Antibody Fv design against a Streptomyces SMI1/KNR4 family protein

The target was an SMI1/KNR4 family protein from Streptomyces, possibly a single domain of it. The site combined loops rich in charged residues with neighbouring strands and helices.

Target sequence: MNGDVELRKSVFGMPLPDYLVGSIKDHSWANLAHSPMIETVFGQAPLRAVFHSIPVMVGMTKWWREELDDELLRCYFGTPDERADPGYISRMKTVIIGNLGSDLPFALDYRESPVDPDVVFLGEVGSWRMIAGSVHDLMCALDPQRLQS

Starting Fv: VH: DVQLQESGPSLVKPSQTLSLTCSVTGDSISSGRNSWIRKFPGNRLEYMGFVRKNDEPDYNPSLKSRISITRDTSKNQYYLDLNSVTTEDTATYYCANRRRQYWGQGTLVTVSA VL: DIVLTQSPATLSVTPGNSVSLSCRASQSVYHNLHWYQQKSHESPRLLIKYVFIRASGIPSRFSGSGSGTDFTLSINSVETEDFGMYFCQQTYNIVLTFGGGTKLEIK

A model of the two together, with the target as the first chain:
Amino acid sequence: MNGDVELRKSVFGMPLPDYLVGSIKDHSWANLAHSPMIETVFGQAPLRAVFHSIPVMVGMTKWWREELDDELLRCYFGTPDERADPGYISRMKTVIIGNLGSDLPFALDYRESPVDPDVVFLGEVGSWRMIAGSVHDLMCALDPQRLQS
Amino acid sequence: DVQLQESGPSLVKPSQTLSLTCSVTGDSISSGRNSWIRKFPGNRLEYMGFVRKNDEPDYNPSLKSRISITRDTSKNQYYLDLNSVTTEDTATYYCANRRRQYWGQGTLVTVSA
Amino acid sequence: DIVLTQSPATLSVTPGNSVSLSCRASQSVYHNLHWYQQKSHESPRLLIKYVFIRASGIPSRFSGSGSGTDFTLSINSVETEDFGMYFCQQTYNIVLTFGGGTKLEIK
């Protein structure tokens, strides 16, 4: 039953891209956790990849926004870095959408656009990096047989 | 559809400031990251920089002492100022949108005494 | 800075034949590599983003491959409108860099 998925299209006022919602409904989003392309796209091998359901996105984003204290924030906020784009990320303009395991989250970053977020990843080096310009581009890179455009 | 158009002088004297305007239609520049890129006579492309939504700049380090990129979201325009130009700044200057899917037509700026 | 080295500098081809253009990065850029076409008197045009993904409106005869440091743009059955310059570009670092270009010209 997909009623809850169709009823929730935003997380804390940040609209989820329609392509993402559709891929969650047909289960293709969750199946990307098994993609052989993860290391190529993210720049490191997963320990246990999870591409979150919408309820988990809400829960993880709530924790991110409301329960992360200042000391833990440094571990998850990232660091400014002249080479990494964006380097660090907003507490309030972020939706956590997955994890590669061992505390390696990836997220939608709404700072530059309220409706067309970038996909960013916090890797082992502690800096957030843009890994795709949209969820569509991320999914096409992880599953090259996916319809492009 | 999105269109970008560069405007400004085609000739600038050495030591002066090169100033260009990018006018954007069909999309808003309020999201940030619209950029300037230039192509030198030998077909070498150089990324120059952009400003973020919060107006924080990200410039090519080779230019950061001389470059300023600003914007006016109410006019949907963004601007390039390049100070202290030399003949080596002669190039075709392009503006491009956030993901460089759309580029302006380019404007040739010649720096000559 | 990440240096992108394109080869060959010039590639002469008879229309109908297929070609491959090379781009090599001085360090891994993973999948953060894009290809642009620039014809005479035109602006650059995004062809391929993130190694594999054709930009909107790009014909299927264009395709990309590679990862890490070695990347290839392939044009299957070159058409007369394909002649011009081709540039690779990386977005792994915020200081974006372009390759030196490959000129595709008629043989």

Binder residues are marked HC (heavy chain) or LC (light chain), and unmarked residues are the target's. Numbering is sequential along each chain rather than by an antibody scheme. All structures and all effects of replacements were computed, not measured.

At the start, HC arginines faced the acidic D85, E112, D116 and D118. The LC lay across R129 to G133, reaching R83 on one side and M37, V41 and D137 on the other.

Trial 1 made HC S31->F + LC N93->G, and predicted binding was far weaker. HC S31 in CDR-H1 had grazed E112 and S113, while LC N93 in CDR-L3 had rested against R83. The variant could not be placed reliably. A bulky ring beside a polar loop or the loss of the side chain against R83 could have been responsible.

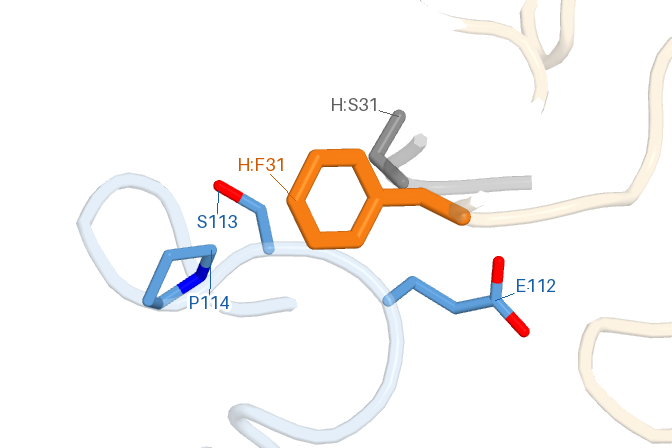
HC S31->F near E112, S113 and P114, with the old side chain gray, the new one orange and target residues blue. These views use one predicted model apiece and draw its polar contacts as dashes; the text goes by what most predictions agree on, which may be fewer bonds.

In trial 2, HC G32->K + LC I94->H greatly underperformed in silico. HC G32 had lightly touched E112, and LC I94 had lain against D85 with a backbone hydrogen bond to R83. No dependable pose emerged. Lysine may have lacked room despite its complementary charge, but histidine could equally have disturbed the fit.

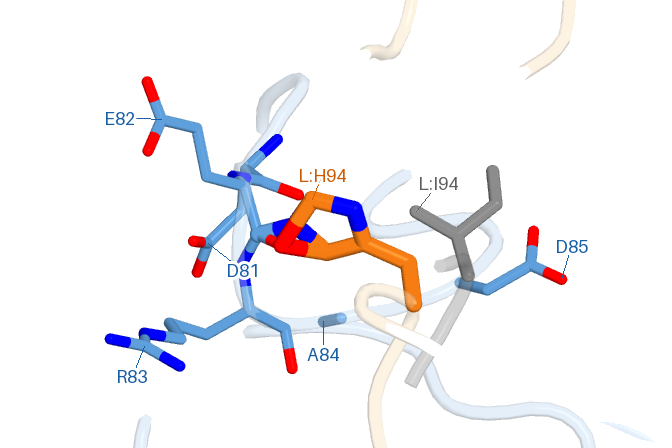
LC I94->H beside the target stretch from D81 to D85.

Trial 3 introduced HC R98->N + LC N32->S, with a strongly negative predicted effect. HC R98 in CDR-H3 had leaned on E112 and formed a salt bridge with D118, whereas LC N32 in CDR-L1 only brushed M130 and I131. The pose became uncertain. Losing a long, positive side chain among acids was the likelier cause, though it was not tested alone.

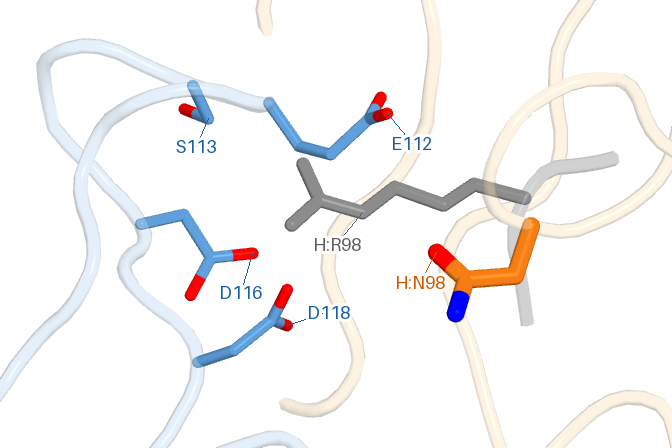
HC R98->N with E112, S113, D116 and D118.

With LC N93->R in trial 4, the Fv was predicted to bind more tightly. Arginine kept the contact with R83 and also reached E82, lying against it and hydrogen bonding to its backbone, so its length probably helped. The HC contacts shifted too: HC R98 traded its D118 salt bridge for one with D85, and HC R33 lost its bridge to E112. This design became the running best.

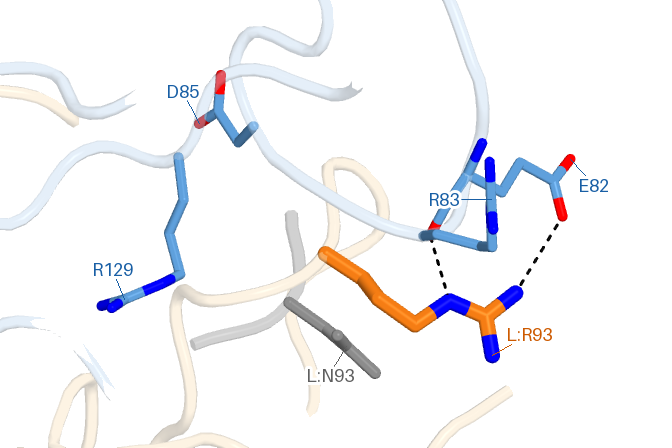
LC N93->R with E82, R83, D85 and R129.

Trial 5 made HC S31->N, and predicted binding was much stronger. Both side chains sat against S113, so the local contact did not explain the gain. Next door, however, HC G32 acquired a backbone-to-backbone hydrogen bond with E112, and HC K53 no longer lay near the like-charged K93. A modest polar residue may have let CDR-H1 settle better. The replacement was carried forward.

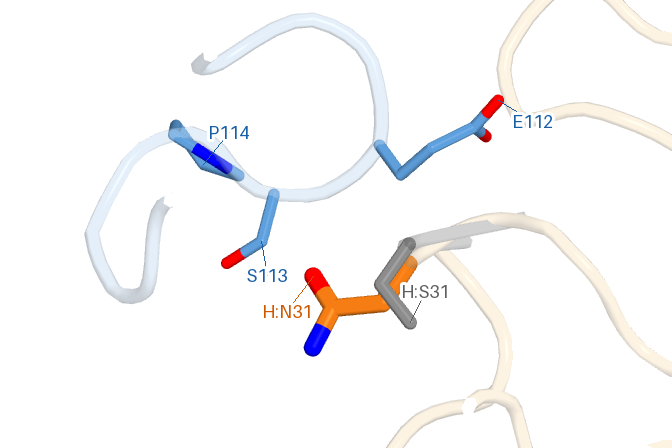
HC S31->N beside E112, S113 and P114.

HC K53->A + LC I53->V, in trial 6, outperformed the running best in silico. In CDR-H2, alanine preserved the lysine's contact with E112, including a hydrogen bond made through the binder's backbone. In CDR-L2, valine met D137 and A141 just as isoleucine had. LC I94 gained a further hydrogen bond to R83. The larger side chains seemed dispensable, but neither replacement could be credited separately. Both were kept.

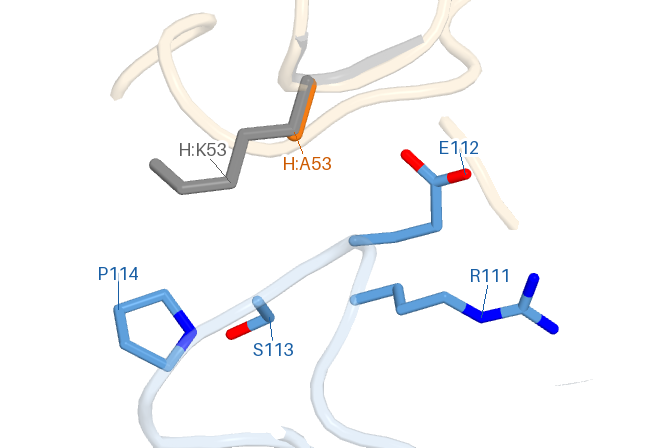
HC K53->A near R111, E112, S113 and P114.

For HC G32->S in trial 7, the predicted effect was strongly negative. Glycine's backbone hydrogen bond with E112 gave way to a glancing contact, and LC Y92 lost its backbone bond with D85. Together with the earlier lysine variant, this suggested that the loop needed glycine's small size or conformational freedom.

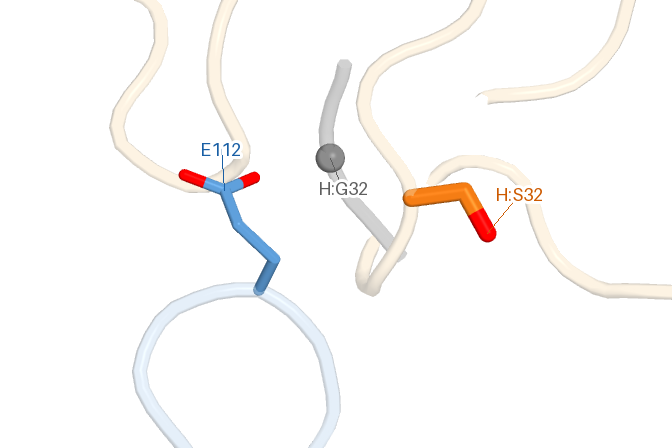
HC G32->S next to E112.

Trial 8 combined LC K49->P + LC Y50->V and was predicted to bind far more weakly. The framework residue LC K49 had formed a salt bridge with D137, and LC Y50 in CDR-L2 had covered I131 and A132. The variant had no trustworthy pose. It lacked both the charge and the ring, and proline may also have strained the backbone.

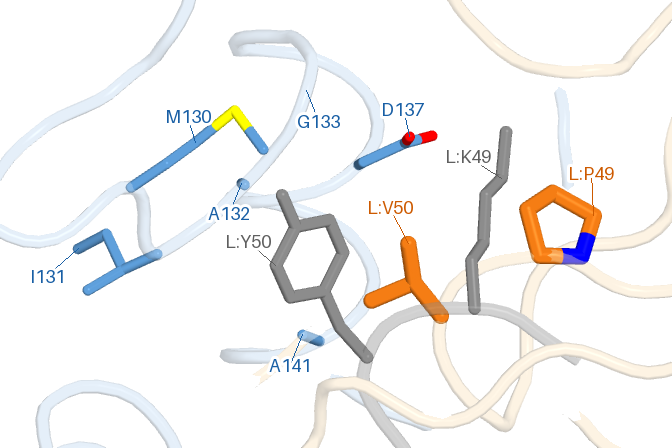
LC K49->P + LC Y50->V with M130 to G133, D137 and A141.

Trial 9 made LC Y50->K alone, and it underperformed in silico by a wide margin. The model could not settle on a binding position. A flexible, charged chain was presumably a poor substitute for a flat ring over the nonpolar I131 and A132.

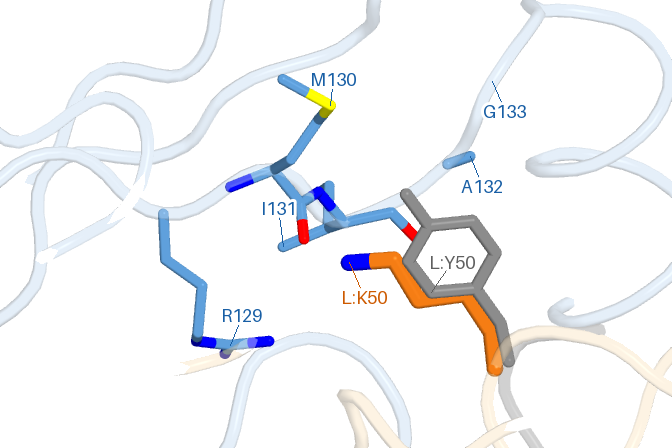
LC Y50->K laid onto the earlier design's pose, with R129 to G133.

After LC Y92->W in trial 10, predicted binding was much weaker. Tryptophan still lay against R129, but the backbone hydrogen bond from this CDR-L3 position to D85 disappeared. HC R33 also lost its D85 salt bridge and HC G32 its bond to E112, while HC N31 moved toward V115. The larger ring may have pushed the whole Fv out of register.

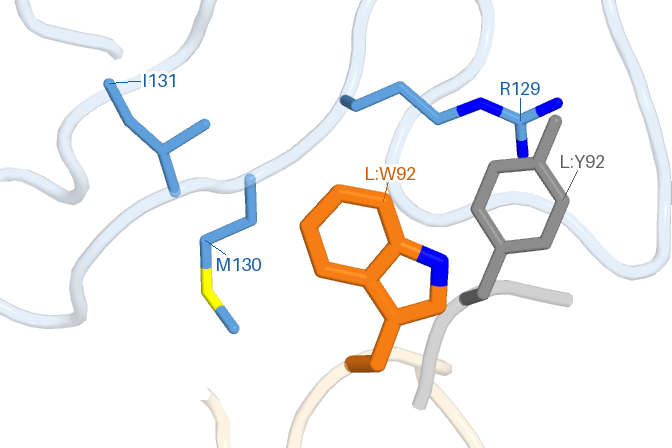
LC Y92->W with R129, M130 and I131.

Trial 11, HC R98->Y + HC R99->L, had a large negative predicted effect. HC R98 had formed a salt bridge with D118, and HC R99 had bridged to D116 and D118 while hydrogen bonding to the backbone of D116, P117 and G133. Tyrosine offered a hydrogen bond to D118 and contact with M130 and G133, but leucine merely skimmed G133. HC R33 switched from E112 to D118, apparently without making up for the lost charges.

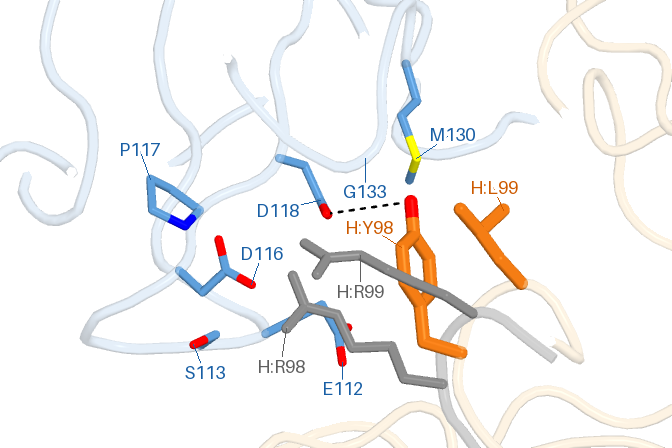
HC R98->Y + HC R99->L with E112, D116, P117, D118, M130 and G133.

In trial 12, LC Y50->E left the Fv predicted to bind much more weakly. Glutamate hydrogen bonded to the G133 backbone, but gave up the packing on I131 and A132 and put a negative charge near D137. Repulsion may have contributed, although the lysine result pointed to the missing ring as the shared problem.

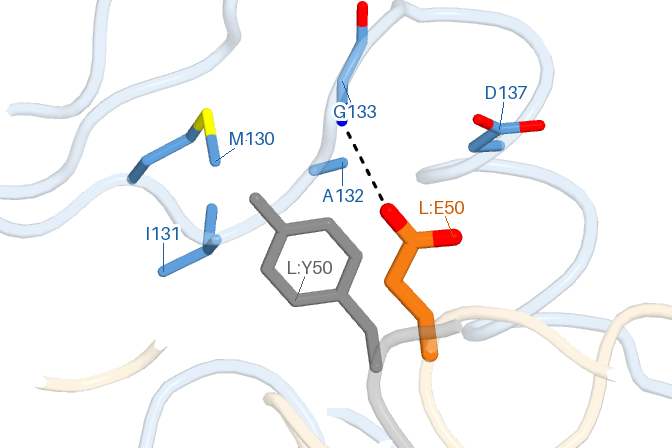
LC Y50->E with M130 to G133 and D137.

HC R99->L + LC R54->V, in trial 13, substantially underperformed in silico. Leucine stayed against G133 but could make none of the arginine's salt bridges or side-chain hydrogen bonds. LC R54 in CDR-L2 had had no consistent target contact, and valine only grazed Q148. The loss of HC R99 was therefore the more plausible cause, consistent with trial 11.

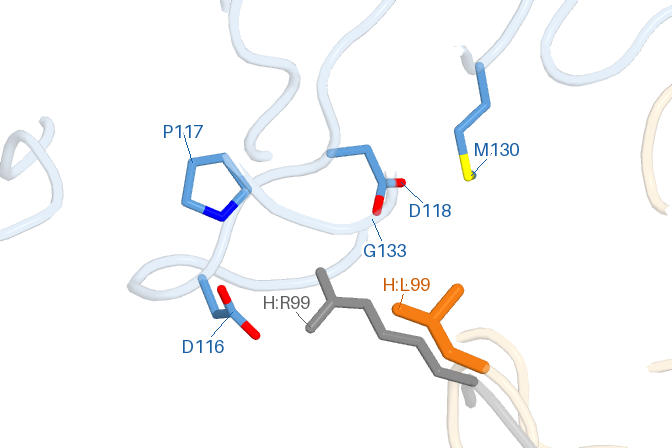
HC R99->L with D116, P117, D118, M130 and G133.

Trial 14 made LC Y50->D + LC R54->P, for which predicted binding was far weaker. No reliable complex was obtained. Aspartate, short and charged, was unlikely to cover I131 and A132 as tyrosine had. Proline replaced a residue outside the interface, but could have distorted CDR-L2.

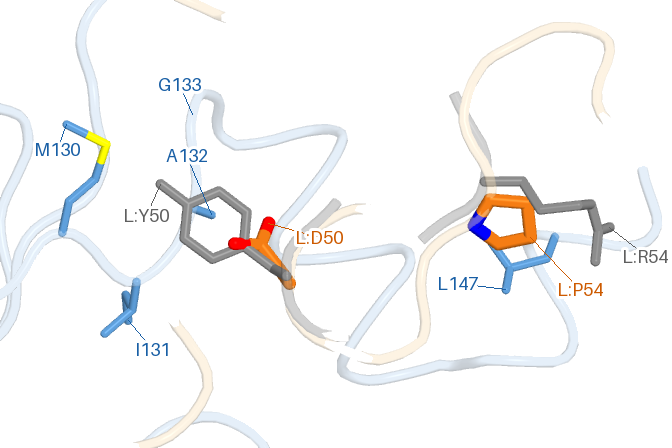
LC Y50->D + LC R54->P with M130 to G133 and L147.

The predicted effect of LC Y30->R in trial 15 was sharply negative. The CDR-L1 tyrosine had touched both G43 and R129, whereas arginine kept only G43. LC H31 and LC N32 lost their hydrogen bonds to R129, and LC R93 ended up near that like-charged residue. Extra positive charge probably unsettled the contacts around R129.

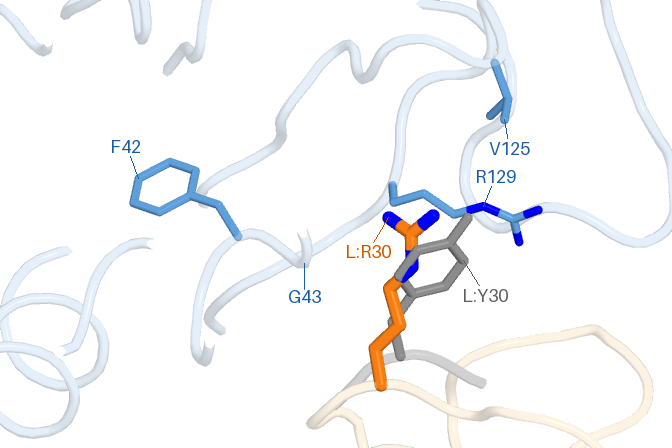
LC Y30->R with F42, G43, V125 and R129.

The best design overall came from trial 6 and carried HC S31->N + HC K53->A + LC I53->V + LC N93->R. It was predicted to bind far more tightly than the start, with a confidently modelled interface.

Final Fv: VH: DVQLQESGPSLVKPSQTLSLTCSVTGDSISNGRNSWIRKFPGNRLEYMGFVRANDEPDYNPSLKSRISITRDTSKNQYYLDLNSVTTEDTATYYCANRRRQYWGQGTLVTVSA VL: DIVLTQSPATLSVTPGNSVSLSCRASQSVYHNLHWYQQKSHESPRLLIKYVFVRASGIPSRFSGSGSGTDFTLSINSVETEDFGMYFCQQTYRIVLTFGGGTKLEIK

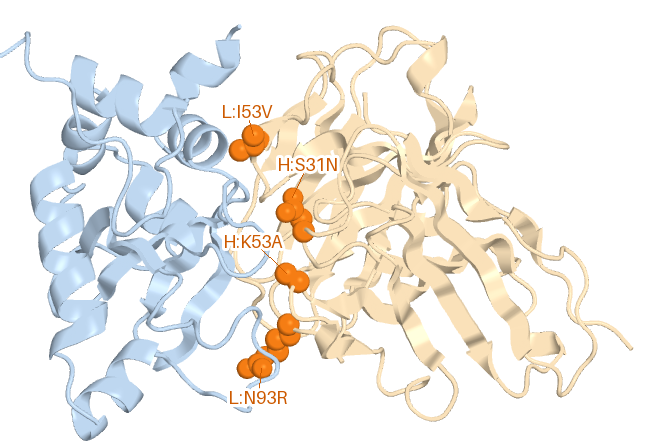
The final complex, with the target pale blue, the binder pale orange and side chains that differ from the start as orange spheres.

For this target, the predictions favored positive side chains facing the acids: arginines at HC 33, 52, 98 and 99 against D85, E112, D116 and D118, and lysine at LC 49 against D137. Of these, only HC R98 and HC R99 and LC K49 were varied, always alongside another replacement. The E112 loop was best met by asparagine at HC 31 and glycine at HC 32, with alanine sufficient at HC 53.

On the LC, the predictions favored tyrosine at LC 50 over I131 and A132, tyrosines at LC 30 and LC 92 against R129, and arginine at LC 93 beside R83. LC H31 and LC N32 supplied hydrogen bonds to R129, while LC F52 and LC V53 met the helices. They disfavored a side chain at HC 32, neutral residues in place of the CDR-H3 arginines, either charge at LC 50, tryptophan at LC 92 and arginine at LC 30.